Scientist: What surface does the binder cover on this bacterial DUF2442 domain-containing protein? Here are the sequences.

Target: MDRATPLIRSVATPAHARVSIDASDGNRYEADLSSLSAVYCFPPDAAEWSRVSIDSDGLALVWASGFEVHVDQIIGLATRAEPIASRMVRS

Starting binder: SNLYKRPKDEPLSKEEVYEEFVEQVKEFIKELGIKPKDYPEIFKKAGEILYLFLELNKDRPDGIPARYLLQFLQKIRKMIKEFKEKHQ

Structure prediction before any mutation:
Amino acid sequence: MDRATPLIRSVATPAHARVSIDASDGNRYEADLSSLSAVYCFPPDAAEWSRVSIDSDGLALVWASGFEVHVDQIIGLATRAEPIASRMVRS
Amino acid sequence: SNLYKRPKDEPLSKEEVYEEFVEQVKEFIKELGIKPKDYPEIFKKAGEILYLFLELNKDRPDGIPARYLLQFLQKIRKMIKEFKEKHQ
Repeated sequence: MDRATPLIRSVATPAHARVSIDASDGNRYEADLSSLSAVYCFPPDAAEWSRVSIDSDGLALVWASGFEVHVDQIIGLATRAEPIASRMVRS
Repeated sequence: SNLYKRPKDEPLSKEEVYEEFVEQVKEFIKELGIKPKDYPEIFKKAGEILYLFLELNKDRPDGIPARYLLQFLQKIRKMIKEFKEKHQ
């Protein structure tokens, strides 16, 4: 089944360098983004981390510092939501 | 450089990323007044960060969006600026 790139419907910051998103594909993705600090300039502290917004197109998370992360990056780093078909395998 | 003029979501191949990386490091070196004796160490440090950037984006068969490279290059510029402050 082909899917368009999922949109971010909501975001939470459960801890510093972590995000939890609800996506338009019906899945929740929780990701540890800390590895991205090696290659991008992160917001300076935990207070600024919590001040995330969703880009107007729903494709990225953006911070006032200029840091942003695309939904594909989030999914690639996330604990993946199990597909519904996968959950139906349980006895 | 031509990177600024690209559409921000235009995908770049690994070869294009490397070419833009080299061009931009040279521009940062000039902008920040880095002395030629320090060029080898600057390129070594920047290359180590580039390796991490490429590894984090390895699962992008269609390429890396140009705006990701622009954001990465801000990290490189910051590293070079900090290098200058420490060594000059």

Colleague: It covers a helical patch around the target's Val39 and Tyr40, plus a neighboring strand carrying Glu68 and His70. The binder's second and third helices make the contacts. All structures and binding changes here are computed, with nothing measured.

Scientist: What happens when the binder takes phenylalanine 53 to isoleucine, leucine 56 to arginine, arginine 60 to methionine and phenylalanine 72 to tryptophan?

Colleague: Predicted affinity decreases sharply, and the mutant has no reliable pose. In the parent, our best design so far, Phe53, Leu56 and Phe72 together cover the target's Leu36, Val39 and Tyr40. Reshaping and charging that nonpolar cluster may spoil the fit.

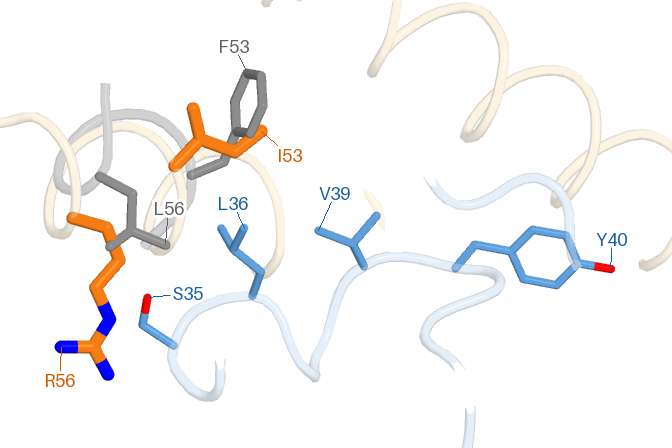
Leucine 56 to arginine and phenylalanine 53 to isoleucine near target Leu36, Val39 and Tyr40, with old side chains gray, new ones orange and target residues blue. Only one of the repeated predictions is pictured each time, with dashes for its possible hydrogen bonds; the text counts only contacts that most of the models share.

Scientist: And arginine 60 to phenylalanine, tyrosine 68 to asparagine, glutamine 71 to asparagine and phenylalanine 72 to methionine?

Colleague: Predicted affinity is about level, so the parent stays. Phe60 lies against the target's His70, Asp72 and Gln73, while binder position 68 loses its hydrogen bond to His70. Asn71 keeps a bond to the target's Glu68 backbone, and Met72 still meets Tyr40. Gains and losses may cancel.

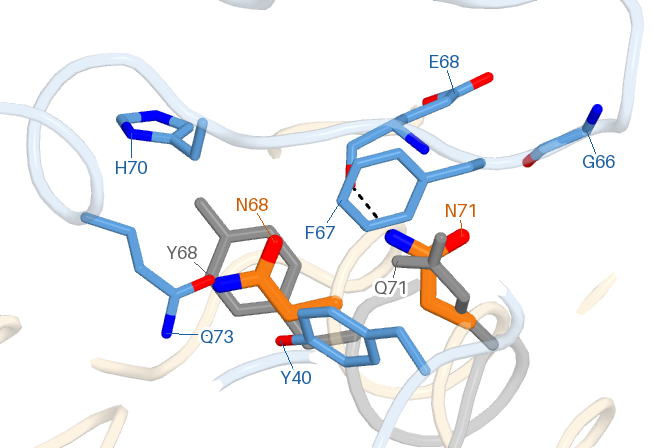
Glutamine 71 and tyrosine 68, each to asparagine, near target Tyr40, Glu68 and His70.

Scientist: What about leucine 52 to valine, glutamine 71 to arginine and glutamine 74 to alanine?

Colleague: Predicted affinity decreases. Val52 settles against the target's Val39, but Arg71 lacks glutamine's hydrogen bond to the target's Glu68 backbone, and binder Phe72 leaves Tyr40. Those losses probably matter more than position 74, which is peripheral either way.

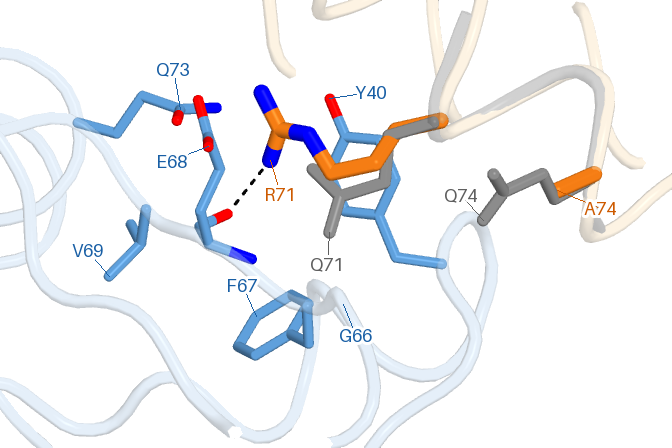
Glutamine 71 to arginine and glutamine 74 to alanine, with target Tyr40, Phe67 and Glu68.

Scientist: Phenylalanine 53 to leucine, arginine 60 to alanine and phenylalanine 72 to tyrosine?

Colleague: There is a large decrease in predicted affinity, with no dependable placement. Both phenylalanines touch the target's Tyr40 in the parent, so shrinking one and adding a hydroxyl to the other may disrupt close packing.

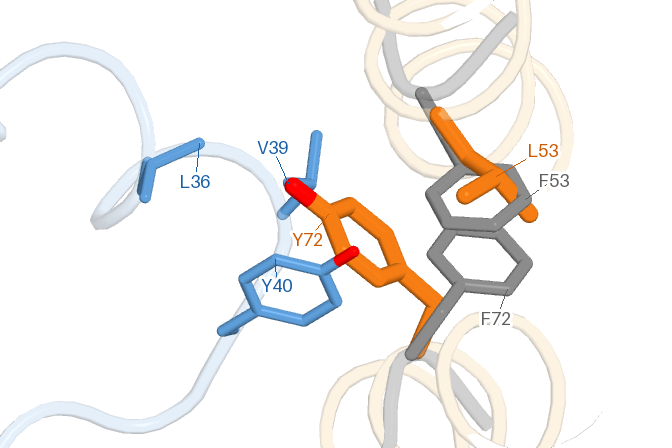
Phenylalanine 72 to tyrosine and phenylalanine 53 to leucine, overlaid on the parent's pose by target Val39 and Tyr40.

Scientist: Arginine 60 to alanine, arginine 67 to glutamate, glutamine 71 to tyrosine and phenylalanine 72 to tryptophan?

Colleague: Predicted affinity decreases steeply, and the pose is uncertain. The parent's Arg67 forms a salt bridge with the target's Glu68, which glutamate would repel. Bulkier rings could also crowd the target's Tyr40.

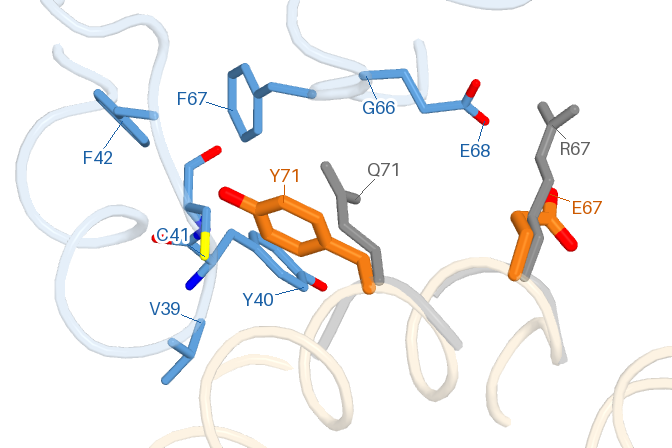
Glutamine 71 to tyrosine and arginine 67 to glutamate, overlaid on the parent's pose by target Tyr40 and Glu68.

Scientist: How about isoleucine 49 to valine, arginine 60 to glutamine, phenylalanine 72 to tyrosine and lysine 75 to asparagine?

Colleague: This mutant's predicted affinity decreases greatly, leaving no trustworthy pose. The parent's Lys75 stretches along the target's Val39, Tyr40 and Cys41 and hydrogen-bonds to the Ser37 backbone. Asparagine is probably too short for that, and valine may thin the binder's cover over Val39.

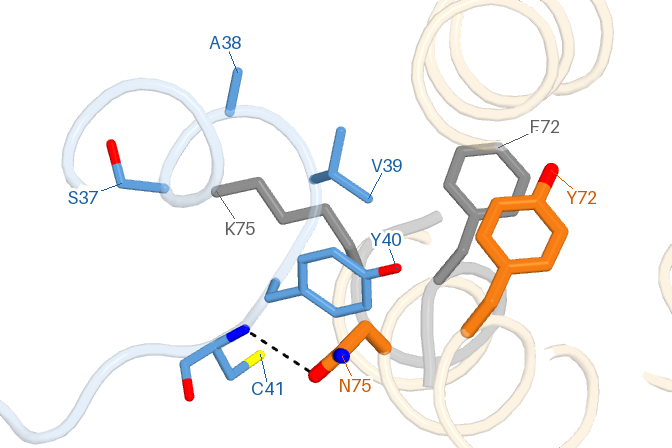
Lysine 75 to asparagine and phenylalanine 72 to tyrosine beside target Ser37 through Cys41.

Scientist: Leucine 52 to isoleucine with lysine 78 to glutamine?

Colleague: Predicted affinity is essentially unchanged, and we keep the parent. Ile52 packs against the target's Ala38 and Val39, which leucine only grazes. Perhaps offsetting that, Gln78 draws back from the target's Cys41, and binder Leu56 loses Leu36.

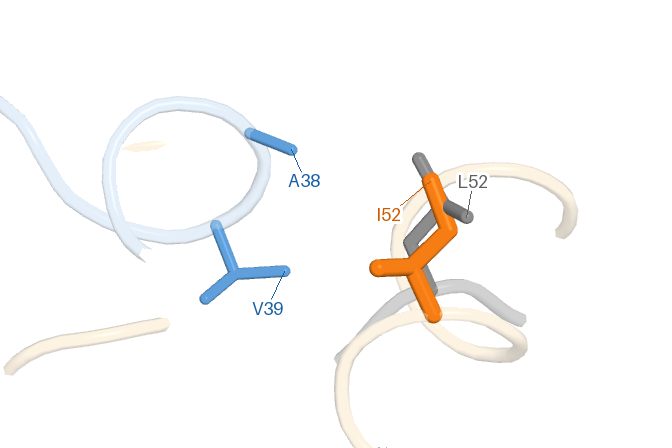
Leucine 52 to isoleucine beside target Ala38 and Val39.

Scientist: What of aspartate 9 to asparagine, tyrosine 51 to aspartate, arginine 60 to phenylalanine and tyrosine 68 to alanine?

Colleague: Predicted affinity increases greatly, making this the new parent. Asn9, in a loop, hydrogen-bonds to the target's Asp57 and touches Leu59. Phe60, in another loop, covers the target's His70, Asp72 and Gln73, where arginine has little contact. Ala68 gives up tyrosine's bond to His70, and Asp51 makes no lasting contact. Elsewhere, binder Asn57 bonds to the target's Gln73, and binder Asp59 pairs with Arg80. Phe60 also appears in an earlier neutral mutant, so the combination may be what counts.

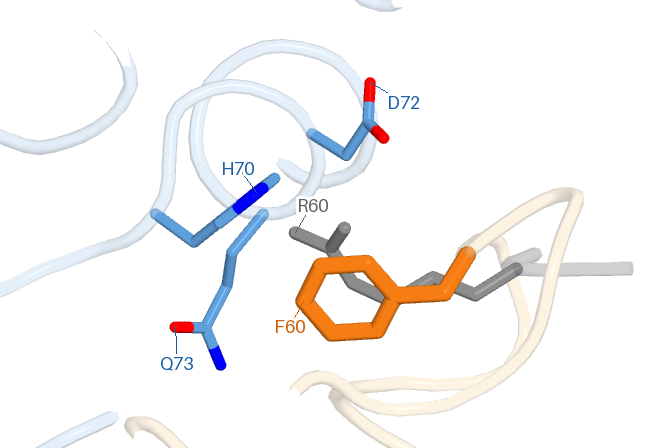
Arginine 60 to phenylalanine by target His70, Asp72 and Gln73, with the old binder overlaid on the new pose.

Scientist: Suppose we change asparagine 9 to aspartate and proline 40 to lysine?

Colleague: That decreases predicted affinity. Binder position 40 stays off the interface, but Asp9 replaces a hydrogen bond to the target's Asp57 with a nearby like charge. Repulsion is the likely cost.

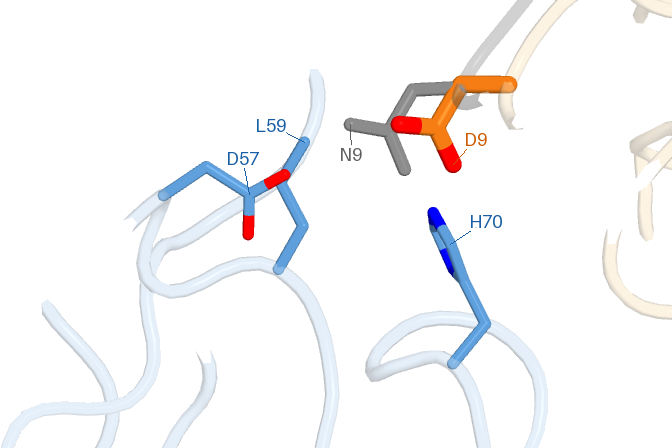
Asparagine 9 to aspartate near target Asp57 and Leu59.

Scientist: Asparagine 57 to glutamine, proline 65 to lysine and alanine 66 to valine?

Colleague: Predicted affinity increases, and all three changes carry forward. The longer Gln57 keeps the hydrogen bond to the target's Gln73 and adds one to Tyr40. Lys65 still rests on the target's His70 and gains a salt bridge with Asp72. Either could help, while Val66 makes no steady contact.

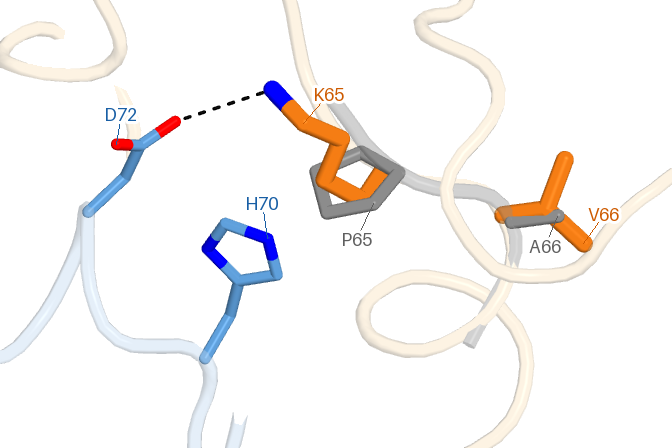
Proline 65 to lysine and alanine 66 to valine near target His70 and Asp72.

Scientist: Lysine 8 to arginine, leucine 56 to tyrosine, proline 61 to serine and lysine 75 to valine?

Colleague: Here predicted affinity decreases. Arg8 switches its salt bridge from the target's Asp55 to Glu68, and Ser61 loses proline's packing on Asp72. Val75 keeps its packing but cannot bond to the target's Ser37 backbone. Tyr56 gains a bond to the target's Ser35 backbone while losing one to Gln73, apparently too little compensation.

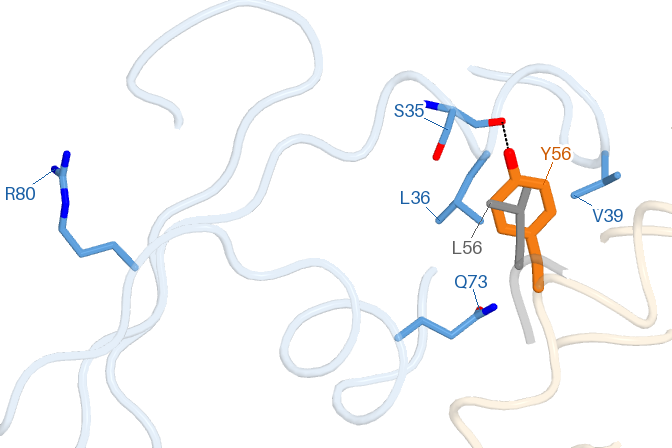
Leucine 56 to tyrosine near target Ser35, Leu36 and Val39.

Scientist: Asparagine 9 to aspartate, proline 61 to isoleucine and alanine 68 to tyrosine?

Colleague: The result is a decrease in predicted affinity. Ile61 gains a backbone hydrogen bond to the target's Asp72, and Tyr68 meets Glu68 and His70. However, Asp9 again faces the target's Asp57, and binder Lys8 and Lys65 lose their salt bridges, which may outweigh the new contacts.

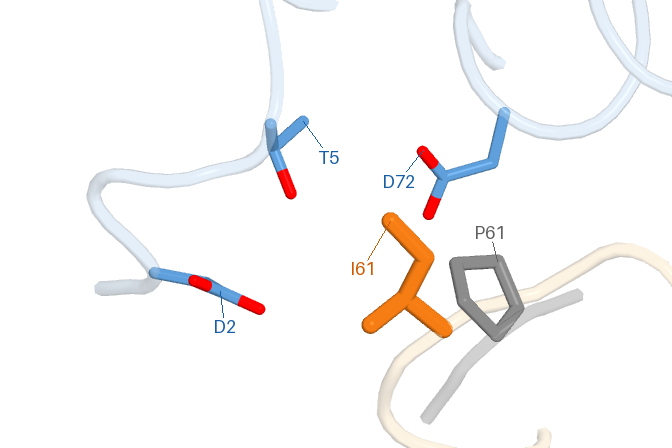
Proline 61 to isoleucine beside target Asp72.

Scientist: Asparagine 9 to glycine, lysine 37 to glutamate, alanine 68 to asparagine and glutamine 71 to asparagine?

Colleague: Predicted affinity decreases markedly. Gly9 abandons the target's Asp57, Asn71 loses the bonds to the target's Gly66 and Glu68 backbone, and binder Asp59 parts from Arg80. Binder positions 37 and 68 have little or no contact. Asn71 keeps its Glu68 bond in an earlier mutant, so its reach probably depends on its surroundings.

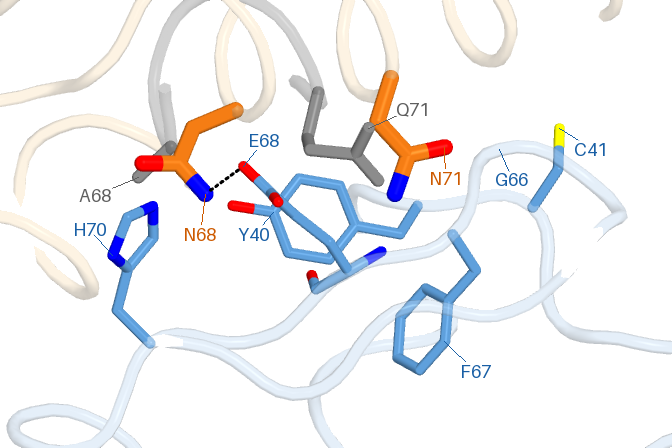
Glutamine 71 and alanine 68, each to asparagine, near target Tyr40, Gly66 and Glu68.

Scientist: Leucine 52 to isoleucine with leucine 56 to histidine?

Colleague: Predicted affinity increases, so this becomes the parent. Ile52 firms up contact with the target's Val39, but His56 keeps only Leu36 of leucine's partners. Since Ile52 also features in a neutral mutant, the contacts don't readily explain the gain.

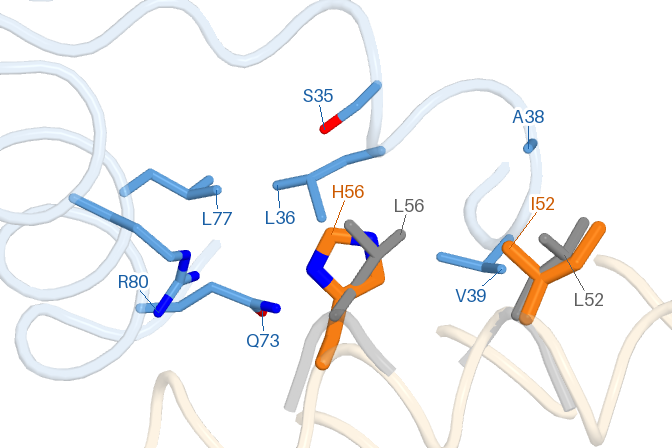
Leucine 56 to histidine and leucine 52 to isoleucine near target Leu36 and Val39.

Scientist: Asparagine 9 to arginine and phenylalanine 72 to valine?

Colleague: Predicted affinity decreases a great deal, even though Arg9 forms salt bridges with the target's Asp55, Asp57 and Glu68. Val72 still touches the target's Tyr40 but offers less surface, and binder Asp59, Phe60 and Lys65 each lose a contact. Either change may unsettle the wider fit.

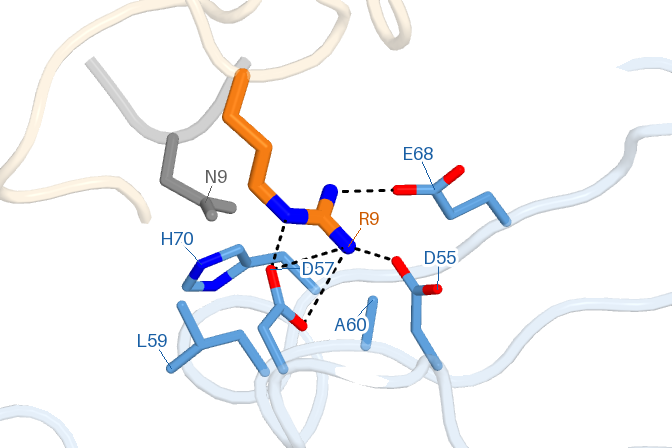
Asparagine 9 to arginine among target Asp55, Asp57 and Glu68.

Scientist: Phenylalanine 53 to glutamine and lysine 58 to arginine?

Colleague: A large decrease in predicted affinity follows. Gln53 still meets the target's Val39 and Tyr40, even hydrogen-bonding to the latter, but a polar amide is probably a poor substitute for the ring. Arg58 also loses lysine's contact with the target's Arg80, and binder Asp59 loses its bond to Gln73.

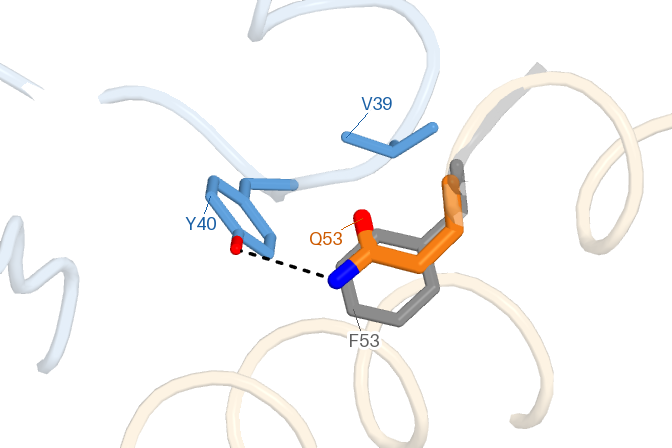
Phenylalanine 53 to glutamine against target Val39 and Tyr40.

Scientist: Isoleucine 52 to histidine, phenylalanine 60 to valine, alanine 68 to valine and phenylalanine 72 to asparagine?

Colleague: Predicted affinity decreases sharply, with no credible pose. Polar groups replace the nonpolar side chains facing the target's Val39 and Tyr40, and the ring over Asp72 and Gln73 is gone. Any of these could contribute.

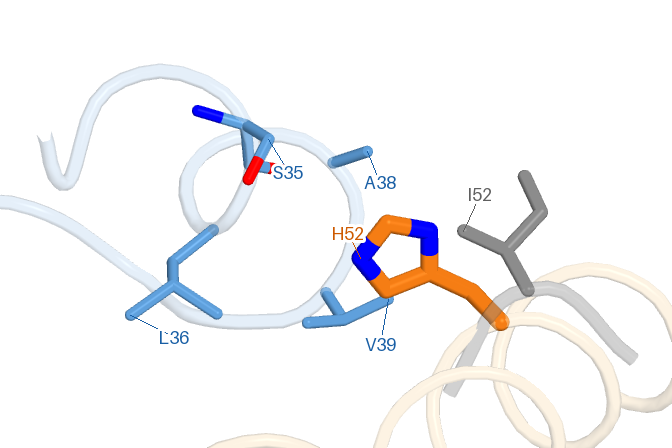
Isoleucine 52 to histidine, overlaid on the parent's pose by target Ala38 and Val39.

Scientist: Which design is best overall?

Colleague: The parent with Ile52 and His56, which also carries Asn9, Asp51, Gln57, Phe60, Lys65, Val66 and Ala68. Its modelled interface is confident, and its predicted affinity is far above that of the starting binder.

Final binder: SNLYKRPKNEPLSKEEVYEEFVEQVKEFIKELGIKPKDYPEIFKKAGEILDIFLEHQKDFPDGIKVRALLQFLQKIRKMIKEFKEKHQ

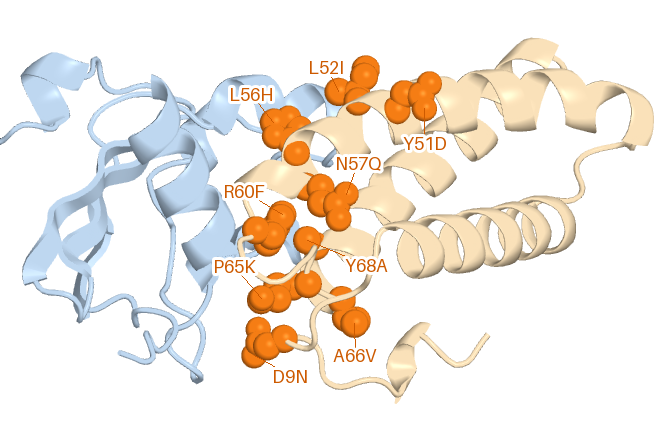
The final complex, with the target pale blue, the binder pale orange and side chains that differ from the start as orange spheres.

Scientist: So what does this target want from a binder?

Colleague: The predictions favor nonpolar cover for the target's Val39 and Tyr40, from binder Ile49, Ile52, Phe53 and Phe72, with His56 against Leu36. They also favor a ring at binder position 60, over the target's Asp72 and Gln73, and the long Gln71 and Lys75 reaching the target's backbone.

Around that core, they favor neutral Asn9 facing the target's Asp57, positive Lys8, Lys65 and Arg67 facing its acidic residues, and Asp59 facing its Arg80.

They argue against a negative charge at binder position 9 or 67, shortening Lys75, and replacing Phe53 or Phe72, although methionine at 72 is tolerated in one mutant. Because the changes come in groups, each preference remains an inference.